Biochemist: One glutamate stands out at this site, in a loop between a short helix and a strand. The target is a BON domain-containing protein from Salinibacterium hongtaonis, and the binder is an antibody Fv.

Target: MIDRGVERDSIVTSPLFEIVIKGTLSDPVAALLEGFRVTEVASGWTHLVGPIPDQARLQGILSVFSYLNIELVSVNPVTHP

Starting design: VH: QVQLVQSGAEVKKPGSSVKVSCKASGGSILAGRISWVRQAPGQGLEWMGWIYPLLGTTNYAQKFQGRVIITADESSNTAYMELNSLKSEDTAVYYCAKERSYDGSEKVITKGNAFGIWGQGTMVTVSS VL: DIVLTQTPLSLPVSLGDQASISCRSSQSVLDNFGINLLHWYLQKPGQSPKLLIYKASNRYSGVPDRFSGSGSGTDFTLKISRVEAEDLGVYFCSQNDNDARTTFGAGTKLELK

Modelled complex:
């Protein structure tokens, strides 16, 4: 018998990225980054790590940052879970 | 503090539609999801769906799929819930609710959250 | 869908009593980070629901410390250490899944004997 359950993309297959922004995490940005862990808040910057499964998701995040005038410091892939 | 103020009570005939508004003040409608929850007289709470205005996405409970339309208007800072093909069992108080704000002490941003702010409710009565 | 079962459905008390309300889910409400997405609301007569406890055990802003939440996975409890008149009403548990879809328990009415 085959269980047709779908593997959850955010746990197993999604590459992790670190996103660093200037300032603190606002409510609209927090809602956008559901599933991310806040790893550091220091020196006026907020560091987050979370799954970005494909290029379209990444582009969507960057577009919203531009719309909300969020000052992006960096976006880098992470090889460490 | 964000407040949600809903439109007034409505009396509707079966087969018609109703559109309830939910205006936010003290904060942006773009900050997270707005859900709609209803409560028939003497009954419990029933989640109908949400809108995520920043992304323009919606999610509806299966029971209401095809009958409910949830929208938001950034310029007026207002969300709307429209329920079509009304029946007498749709008589209820309709609430809008907003997820609690991100707590800066939390290390994980969860998918979904508790409803921290509720509108005052809108009574919709469907009777012939 | 996750079903939340509250017990008791009616809880008669005297002011000053301790009160305990149970919420059992048909499936675990833990998310992928081990966070219990289980919440408690109070609806007083004629009012909108108000958030009391979020994520199993966290008191929302302005909620008195006589309210406490506990439990994990499938079994959850809301406790009121000393019931006051303003605590009377209907208590609902709720959960949300990873699509932010929400279900509610049927409610527990806290009422005077």
């Amino acid at each position: 018998m085959i269980d047709r359950g779908v593997e959850r993309d955010s746990i197993v297959t999604s590459p992790l990225f670190e996103i660093v922004i200037k300032g603190t995490l606002s409510d609209p940005v927090a809602a956008l980054l559901e599933g991310f862990r806040v790893t550091e808040v220091a020196s006026g910057w907020t560091h987050l790590v979370g799954p970005i499964p494909d290029q379209a998701r990444l582009q969507g995040i960057l577009s919203v940052f531009s719309y909300l005038n969020i000052e992006l410091v960096s976006v880098n892939p992470v090889t460490h879970p | 503090q964000v407040q949600l103020v809903q439109s007034g009570a409505e009396v509707k005939k079966p087969g018609s539609s109703v559109k309830v508004s939910c205006k936010a003040s003290g904060g942006s409608i773009l900050a997270g999801r707005i859900s709609w929850v209803r409560q028939a007289p003497g009954q419990g709470l029933e989640w109908m769906g949400w809108i995520y205005p920043l992304l323009g996405t919606t999610n509806y409970a299966q029971k209401f799929q095809g009958r409910v339309i949830i929208t938001a208007d950034e310029s007026s800072n207002t969300a709307y819930m429209e329920l079509n093909s009304l029946k007498s069992e749709d008589t209820a108080v309709y609430y809008c609710a907003k997820e609690r704000s991100y707590d800066g002490s939390e290390k994980v941003i969860t998918k979904g959250n508790a409803f921290g702010i509720w509108g005052q409710g809108t009574m919709v009565t469907v009777s012939s | 869908d996750i079903v939340l079962t509250q017990t008791p459905l009616s809880l008669p008390v005297s002011l000053g009593d301790q009160a305990s309300i149970s919420c059992r889910s048909s499936q675990s409400v833990l998310d992928n980070f081990g966070i219990n997405l289980l919440h408690w609301y109070l609806q007083k007569p004629g009012q909108s629901p108000k958030l009391l406890i979020y994520k199993a055990s966290n008191r929302y802003s302005g909620v008195p410390d006589r309210f406490s939440g506990s439990g994990s996975g499938t079994d959850f409890t809301l406790k009121i250490s000393r019931v006051e008149a303003e605590d009377l009403g209907v208590y609902f548990c709720s959960q949300n899944d990873n699509d932010a879809r929400t279900t509610f328990g049927a409610g527990t009415k806290l009422e005077l004997k």

Structural biologist: That is Glu34, which forms a salt bridge with VH Arg33. Numbering is sequential along each chain, and residues without VH or VL are the target's. None of these antibodies has been made or assayed, so all structures and binding effects are predictions.

Biochemist: What does VH K107Q+I109Q do?

Structural biologist: In CDR-H3, VH Lys107 makes a backbone hydrogen bond with Val38. VH Ile109 rests on Leu25, Ala30, Leu33 and Glu34, and pairs with the backbone of Gly35 and Phe36. The variant scores far below the starting design, with no reliable pose. A polar amide probably suits that greasy patch poorly, though either edit could be responsible.

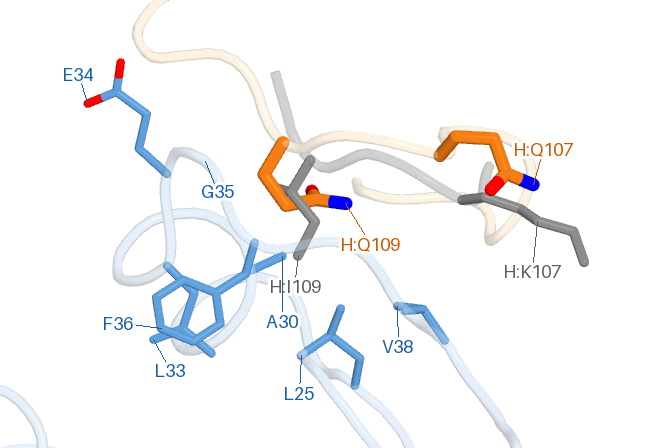
VH K107Q+I109Q near Leu25, Leu33, Phe36 and Val38, with old side chains gray, new ones orange and target residues blue. Here and below, any dashes link polar atoms that lie close in one sampled model; only those that persist from model to model count as bonds in the text.

Biochemist: And VH A31T+T110H?

Structural biologist: VH Ala31 lies against Asp27 and Pro28, while VH Thr110 only grazes Glu34. The pair is predicted to weaken binding sharply. The antibody has no dependable placement, and those modest original contacts don't explain why.

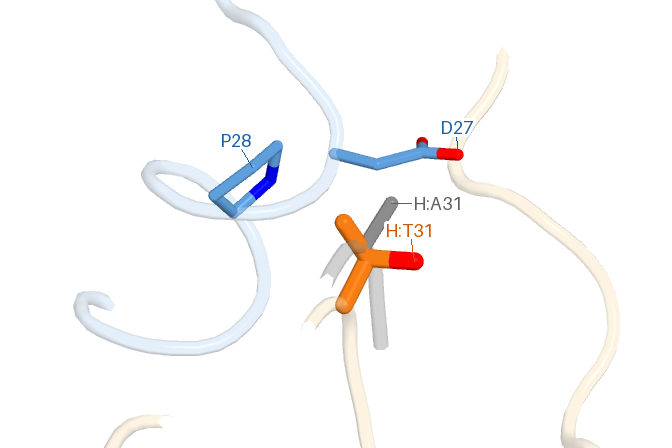
VH A31T beside Asp27 and Pro28.

Biochemist: What about VH I109S with VL N98L?

Structural biologist: VH Ile109 covers the patch around Leu25 and Leu33; VL Asn98 has no consistent target contact. The modelled interface deteriorates badly, leaving the pose uncertain. Serine would leave much of that patch uncovered, but the VL edit may also contribute.

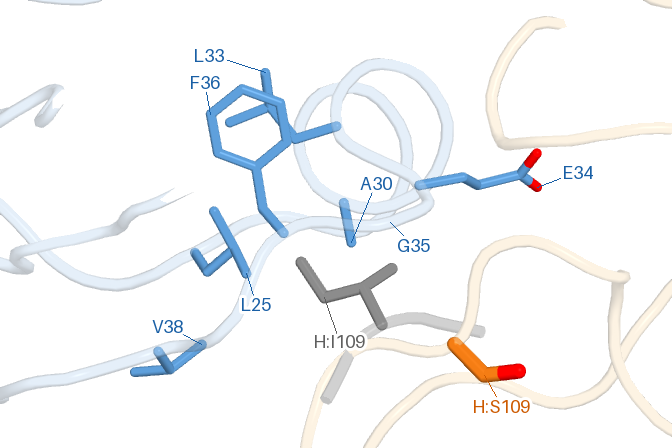
VH I109S near Leu25, Ala30 and Leu33, with the variant superimposed on the earlier pose.

Biochemist: How does VH R33M+Y102T fare?

Structural biologist: VH Arg33 supplies the salt bridge to Glu34. VH Tyr102 touches Leu25 and Ala30, and its backbone hydrogen-bonds to Asp27. The variant is far inferior by the score and has no settled pose. Losing the charge, the ring or both could account for that.

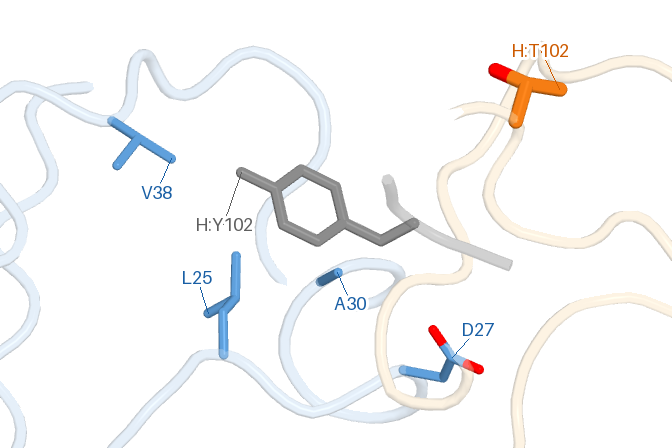
VH Y102T near Leu25, Asp27 and Ala30, with the variant superimposed on the earlier pose.

Biochemist: And VH R33H+S101A?

Structural biologist: Besides the arginine that pairs with Glu34, this replaces VH Ser101, which hydrogen-bonds to Asp27. It is predicted to be very harmful, and no trustworthy pose emerges. Histidine is shorter and mostly uncharged, and alanine has no hydroxyl, so both acids may lose a partner.

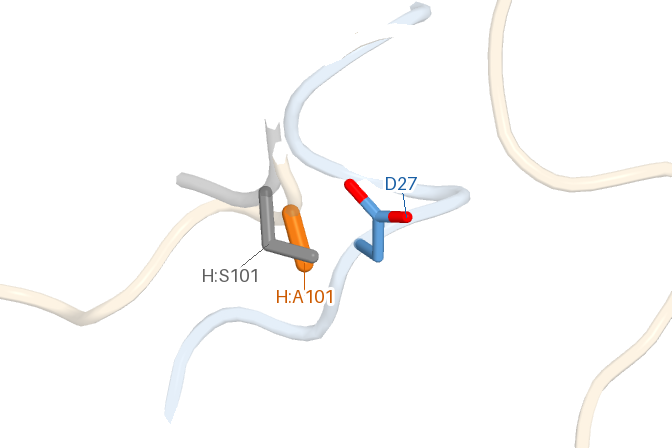
VH S101A beside Asp27.

Biochemist: What happens with VH I109L?

Structural biologist: The parent sequence, still the starting design, has isoleucine against Leu25, Ala30, Leu33 and Glu34. This edit is predicted to strengthen binding greatly and is carried forward. Leucine keeps the backbone bonds and the hydrophobic contacts, but packs against Phe36 in place of Glu34. Branching one carbon farther out probably fits the hollow better.

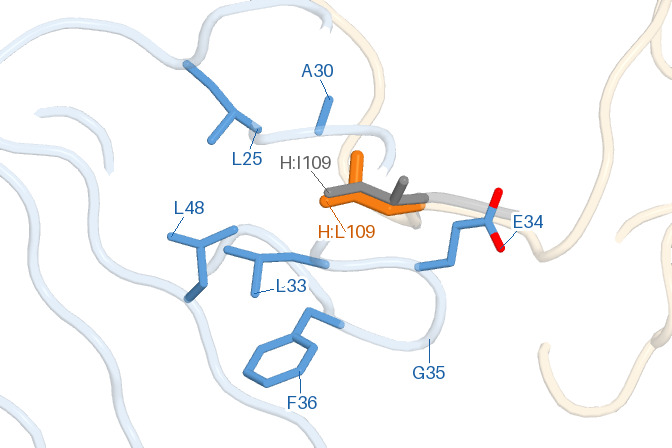
VH I109L among Leu25, Ala30, Leu33 and Phe36.

Biochemist: What does VH S101D do?

Structural biologist: The serine hydrogen-bonds to Asp27. The variant scores below the new parent sequence. Aspartate still touches Asp27, but a hydrogen bond gives way to neighboring negative charges, which presumably repel.

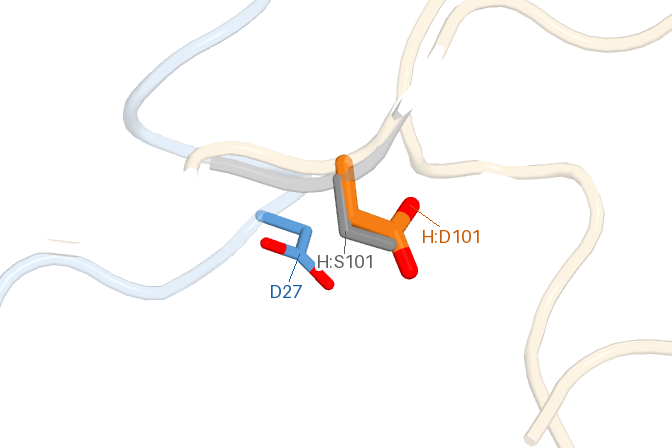
VH S101D beside Asp27.

Biochemist: And VH L54G, in CDR-H2?

Structural biologist: VH Leu54 leans on Val64 and Tyr67 in another helix. The modelled interface deteriorates. Glycine hardly reaches Val64, VH Glu74 loses its hydrogen bond to Tyr67, and VH Ala31 leaves Asp27. VH Leu30 and VH Leu55 gain contacts with Tyr67 and Leu32 respectively, apparently too little to replace the missing side chain.

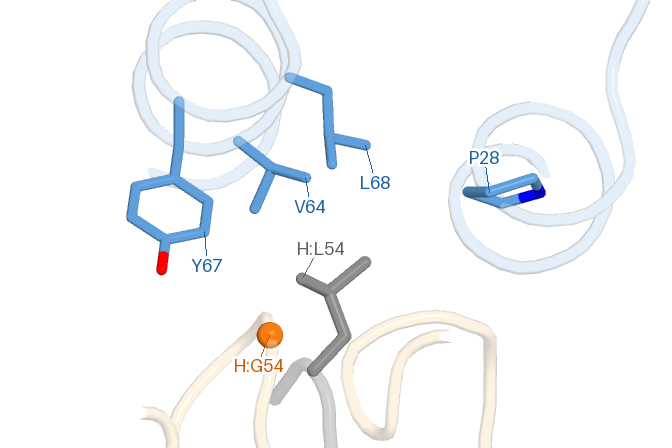
VH L54G near Pro28, Val64, Tyr67 and Leu68.

Biochemist: How about VH L30I+T110S?

Structural biologist: VH Leu30 brushes Pro28 and Tyr67, and VH Thr110 brushes Glu34. The variant is superior by the score and becomes the parent sequence. Both new residues remain marginal, but others shift. VH Tyr52 moves a hydrogen bond from the backbone of Ala31 to that of Pro28 and packs against Leu32. VH Leu54 reaches Leu68, while VH Ala31 eases off Asp27 and Pro28. The benefit may be indirect, and neither edit can be singled out.

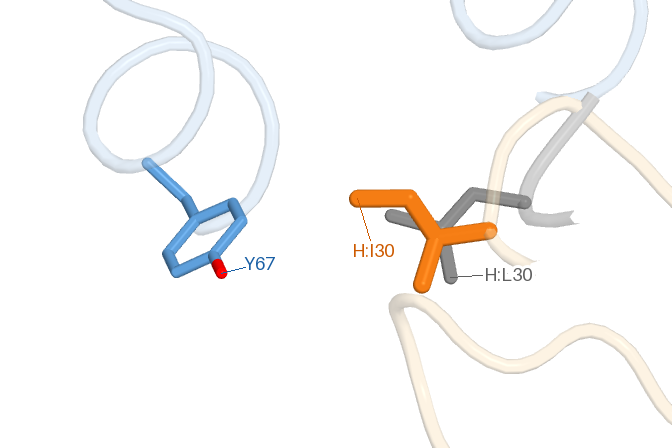
VH L30I near Tyr67.

Biochemist: What comes of VH L54F?

Structural biologist: That leucine now touches Val64, Tyr67 and Leu68. The edit is predicted to weaken binding severely, with no convincing pose. Phenylalanine is also hydrophobic, so its broad, rigid ring is the likely difficulty.

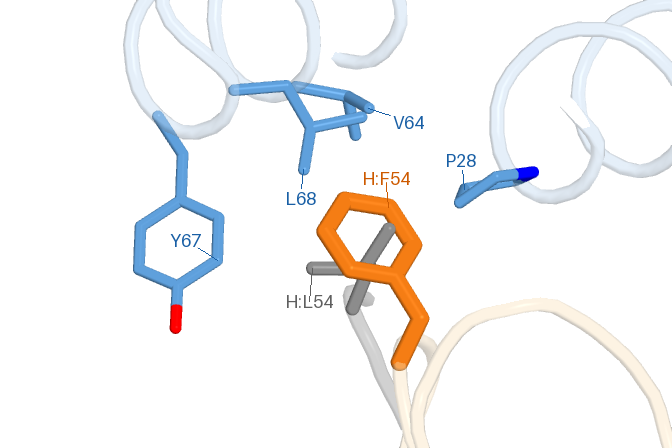
VH L54F near Pro28, Val64, Tyr67 and Leu68.

Biochemist: And VH A31P+L54Y?

Structural biologist: VH Ala31 only skims Asp27 and Pro28, and VH Leu54 has the same helix contacts. This scores far below the parent sequence. Proline meets Pro28, while tyrosine lies on Pro28, Leu32 and Val64, away from Tyr67 and Leu68. VH Tyr102 gains packing on Asp27, but VH Leu55 leaves Val64, and hydrogen bonds from VH Tyr52 to Pro28 and VH Gly112 to Glu34 disappear. A ring may again fit poorly, though proline could also distort its loop.

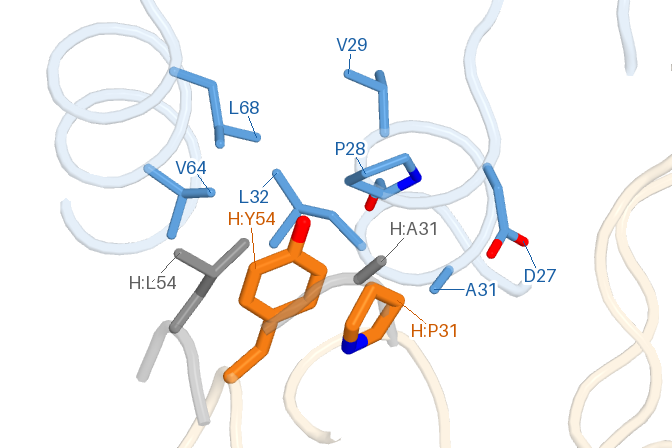
VH A31P+L54Y near Pro28, Leu32, Val64 and Leu68.

Biochemist: What about VH A31L+K111I?

Structural biologist: The alanine has little contact with Asp27 and Pro28, and VH Lys111 lies against Glu34. The modelled interface improves, and both edits join the parent sequence. VH Leu31 spans Pro28 and Leu68, while VH Ile111 still touches Glu34. VH Ile30 settles on Tyr67 and VH Tyr102 on Asp27. VH Leu54 releases Leu68, and VH Tyr52 trades its Pro28 bond and Leu32 packing for a hydrogen bond to the Leu32 backbone. Bridging two helices with leucine plausibly helps, and the lysine had no salt bridge to lose, but their contributions aren't separable.

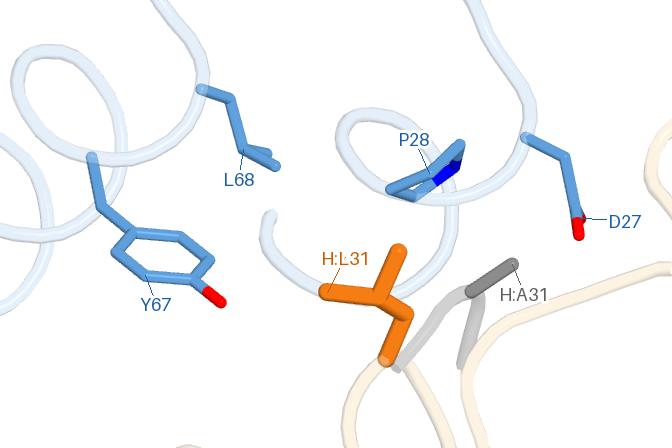
VH A31L near Pro28, Tyr67 and Leu68.

Biochemist: What does VH K107G do?

Structural biologist: The lysine pairs with Val38 through its backbone. The edit is predicted to be very harmful, and the pose becomes unreliable. Glycine could make the same bond, so the contacts alone don't explain this; its flexibility may unsettle the loop.

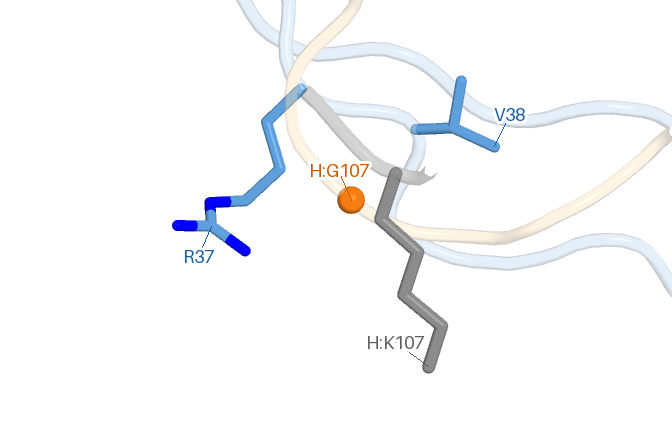
VH K107G beside Arg37 and Val38.

Biochemist: And VH S101H+G112N?

Structural biologist: VH Ser101 now packs against Asp27, and the backbone of VH Gly112 hydrogen-bonds to Glu34. The variant is much inferior by the score, without a credible pose. Both edits add bulk next to the target, so either may cause crowding.

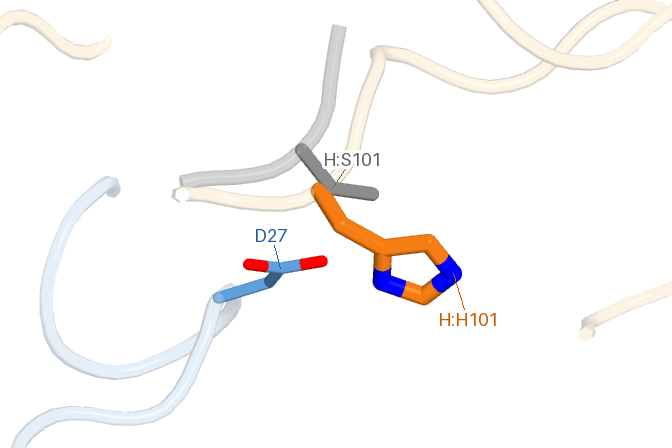
VH S101H beside Asp27.

Biochemist: How does VH L109M compare?

Structural biologist: The leucine nestles among Leu25, Ala30, Leu33 and Phe36. This variant scores far below the parent sequence. Methionine retains the backbone bonds and most of the packing, but loses Leu33. An unbranched chain probably fills the hollow less well, although the visible change is small for such a drop.

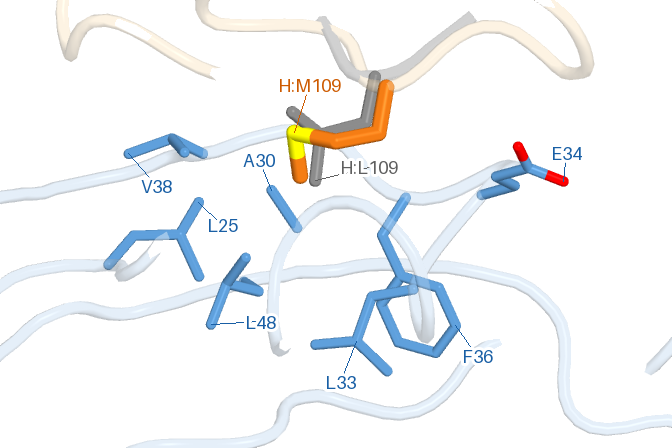
VH L109M among Leu25, Ala30, Leu33 and Phe36.

Biochemist: What about VH S101R?

Structural biologist: The serine sits against Asp27. Arginine is predicted to weaken binding greatly. It touches Asp27 without forming a salt bridge, while VH Tyr52 loses its packing on Ala31 and VH Gly112 its bond to Glu34. Its bulk seems to matter more than its complementary charge.

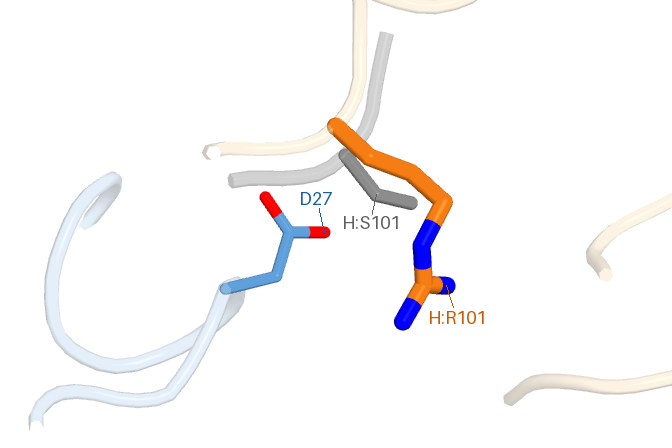
VH S101R beside Asp27.

Biochemist: And VH I111M+G112V?

Structural biologist: Both old residues meet Glu34, the isoleucine by packing and the glycine by a backbone hydrogen bond. The modelled interface deteriorates. Methionine keeps its contact, but valine scarcely touches Glu34. VH Leu31 gains Tyr67 and VH Leu55 gains Leu32, while VH Tyr52 leaves Ala31. The lost hydrogen bond is a plausible cause, though it isn't isolated.

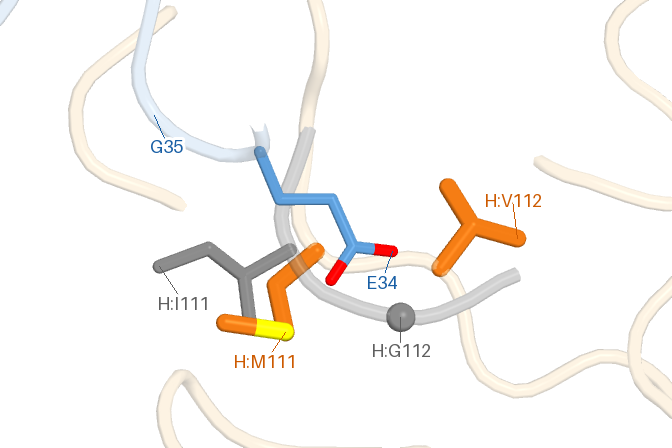
VH I111M+G112V beside Glu34 and Gly35.

Biochemist: What happens with VH Y102I+I111K?

Structural biologist: VH Tyr102 covers Leu25, Asp27 and Ala30, with a backbone bond to Asp27, and VH Ile111 touches Glu34. The pair is predicted to be very harmful, leaving no well-defined pose. Earlier parent sequences accommodate lysine at VH 111, so losing the ring is the likelier cause.

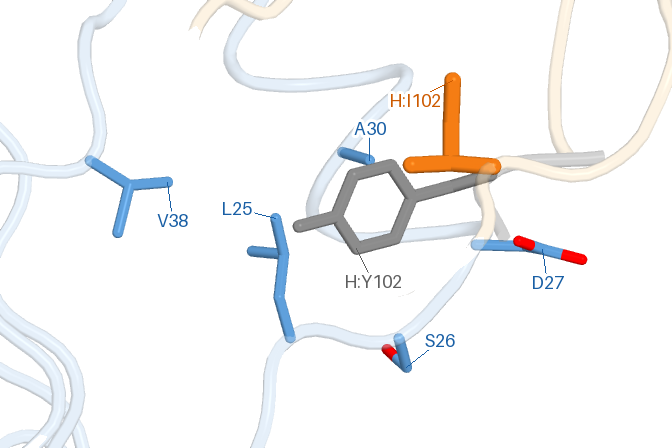
VH Y102I near Leu25, Asp27 and Ala30.

Biochemist: Which design is best overall?

Structural biologist: The one carrying VH L30I+A31L+I109L+T110S+K111I, with VL unchanged. It scores far above the starting design, and its interface is predicted with confidence.

Final design: VH: QVQLVQSGAEVKKPGSSVKVSCKASGGSIILGRISWVRQAPGQGLEWMGWIYPLLGTTNYAQKFQGRVIITADESSNTAYMELNSLKSEDTAVYYCAKERSYDGSEKVLSIGNAFGIWGQGTMVTVSS VL: DIVLTQTPLSLPVSLGDQASISCRSSQSVLDNFGINLLHWYLQKPGQSPKLLIYKASNRYSGVPDRFSGSGSGTDFTLKISRVEAEDLGVYFCSQNDNDARTTFGAGTKLELK

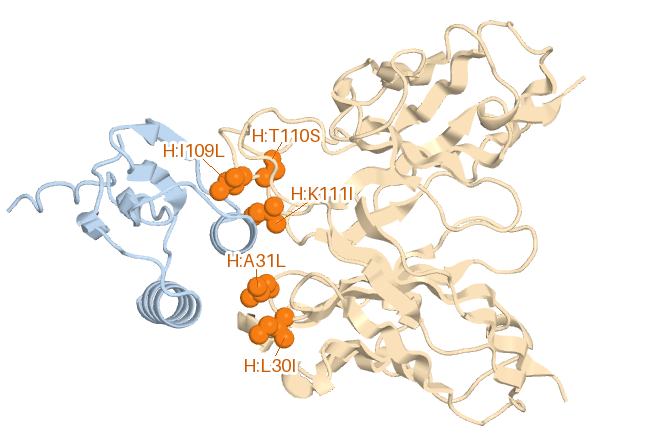
The final complex, with the target pale blue, the binder pale orange and the side chains that differ from the start as orange spheres.

Biochemist: So what does this target want from a binder?

Structural biologist: The predictions favor a CDR-H3 that pairs with the backbone of Gly35, Phe36 and Val38, with leucine at VH 109 among Leu25, Ala30, Leu33 and Phe36. They also favor lysine over glycine at VH 107, a small, neutral serine at VH 101 beside Asp27, and leucine at VH 54 against Val64 and Tyr67.

Evidence from paired edits is less direct. It supports aliphatic side chains at VH 30 and 31 toward Pro28, Tyr67 and Leu68, the ring of VH Tyr102, and VH Arg33 and VH Gly112 as partners for Glu34.

The predictions argue against methionine and probably polar residues at VH 109, glycine or aromatic rings at VH 54, and charge or bulk at VH 101. Shape appears to matter as much as chemical class, since even similar hydrophobic side chains score very differently.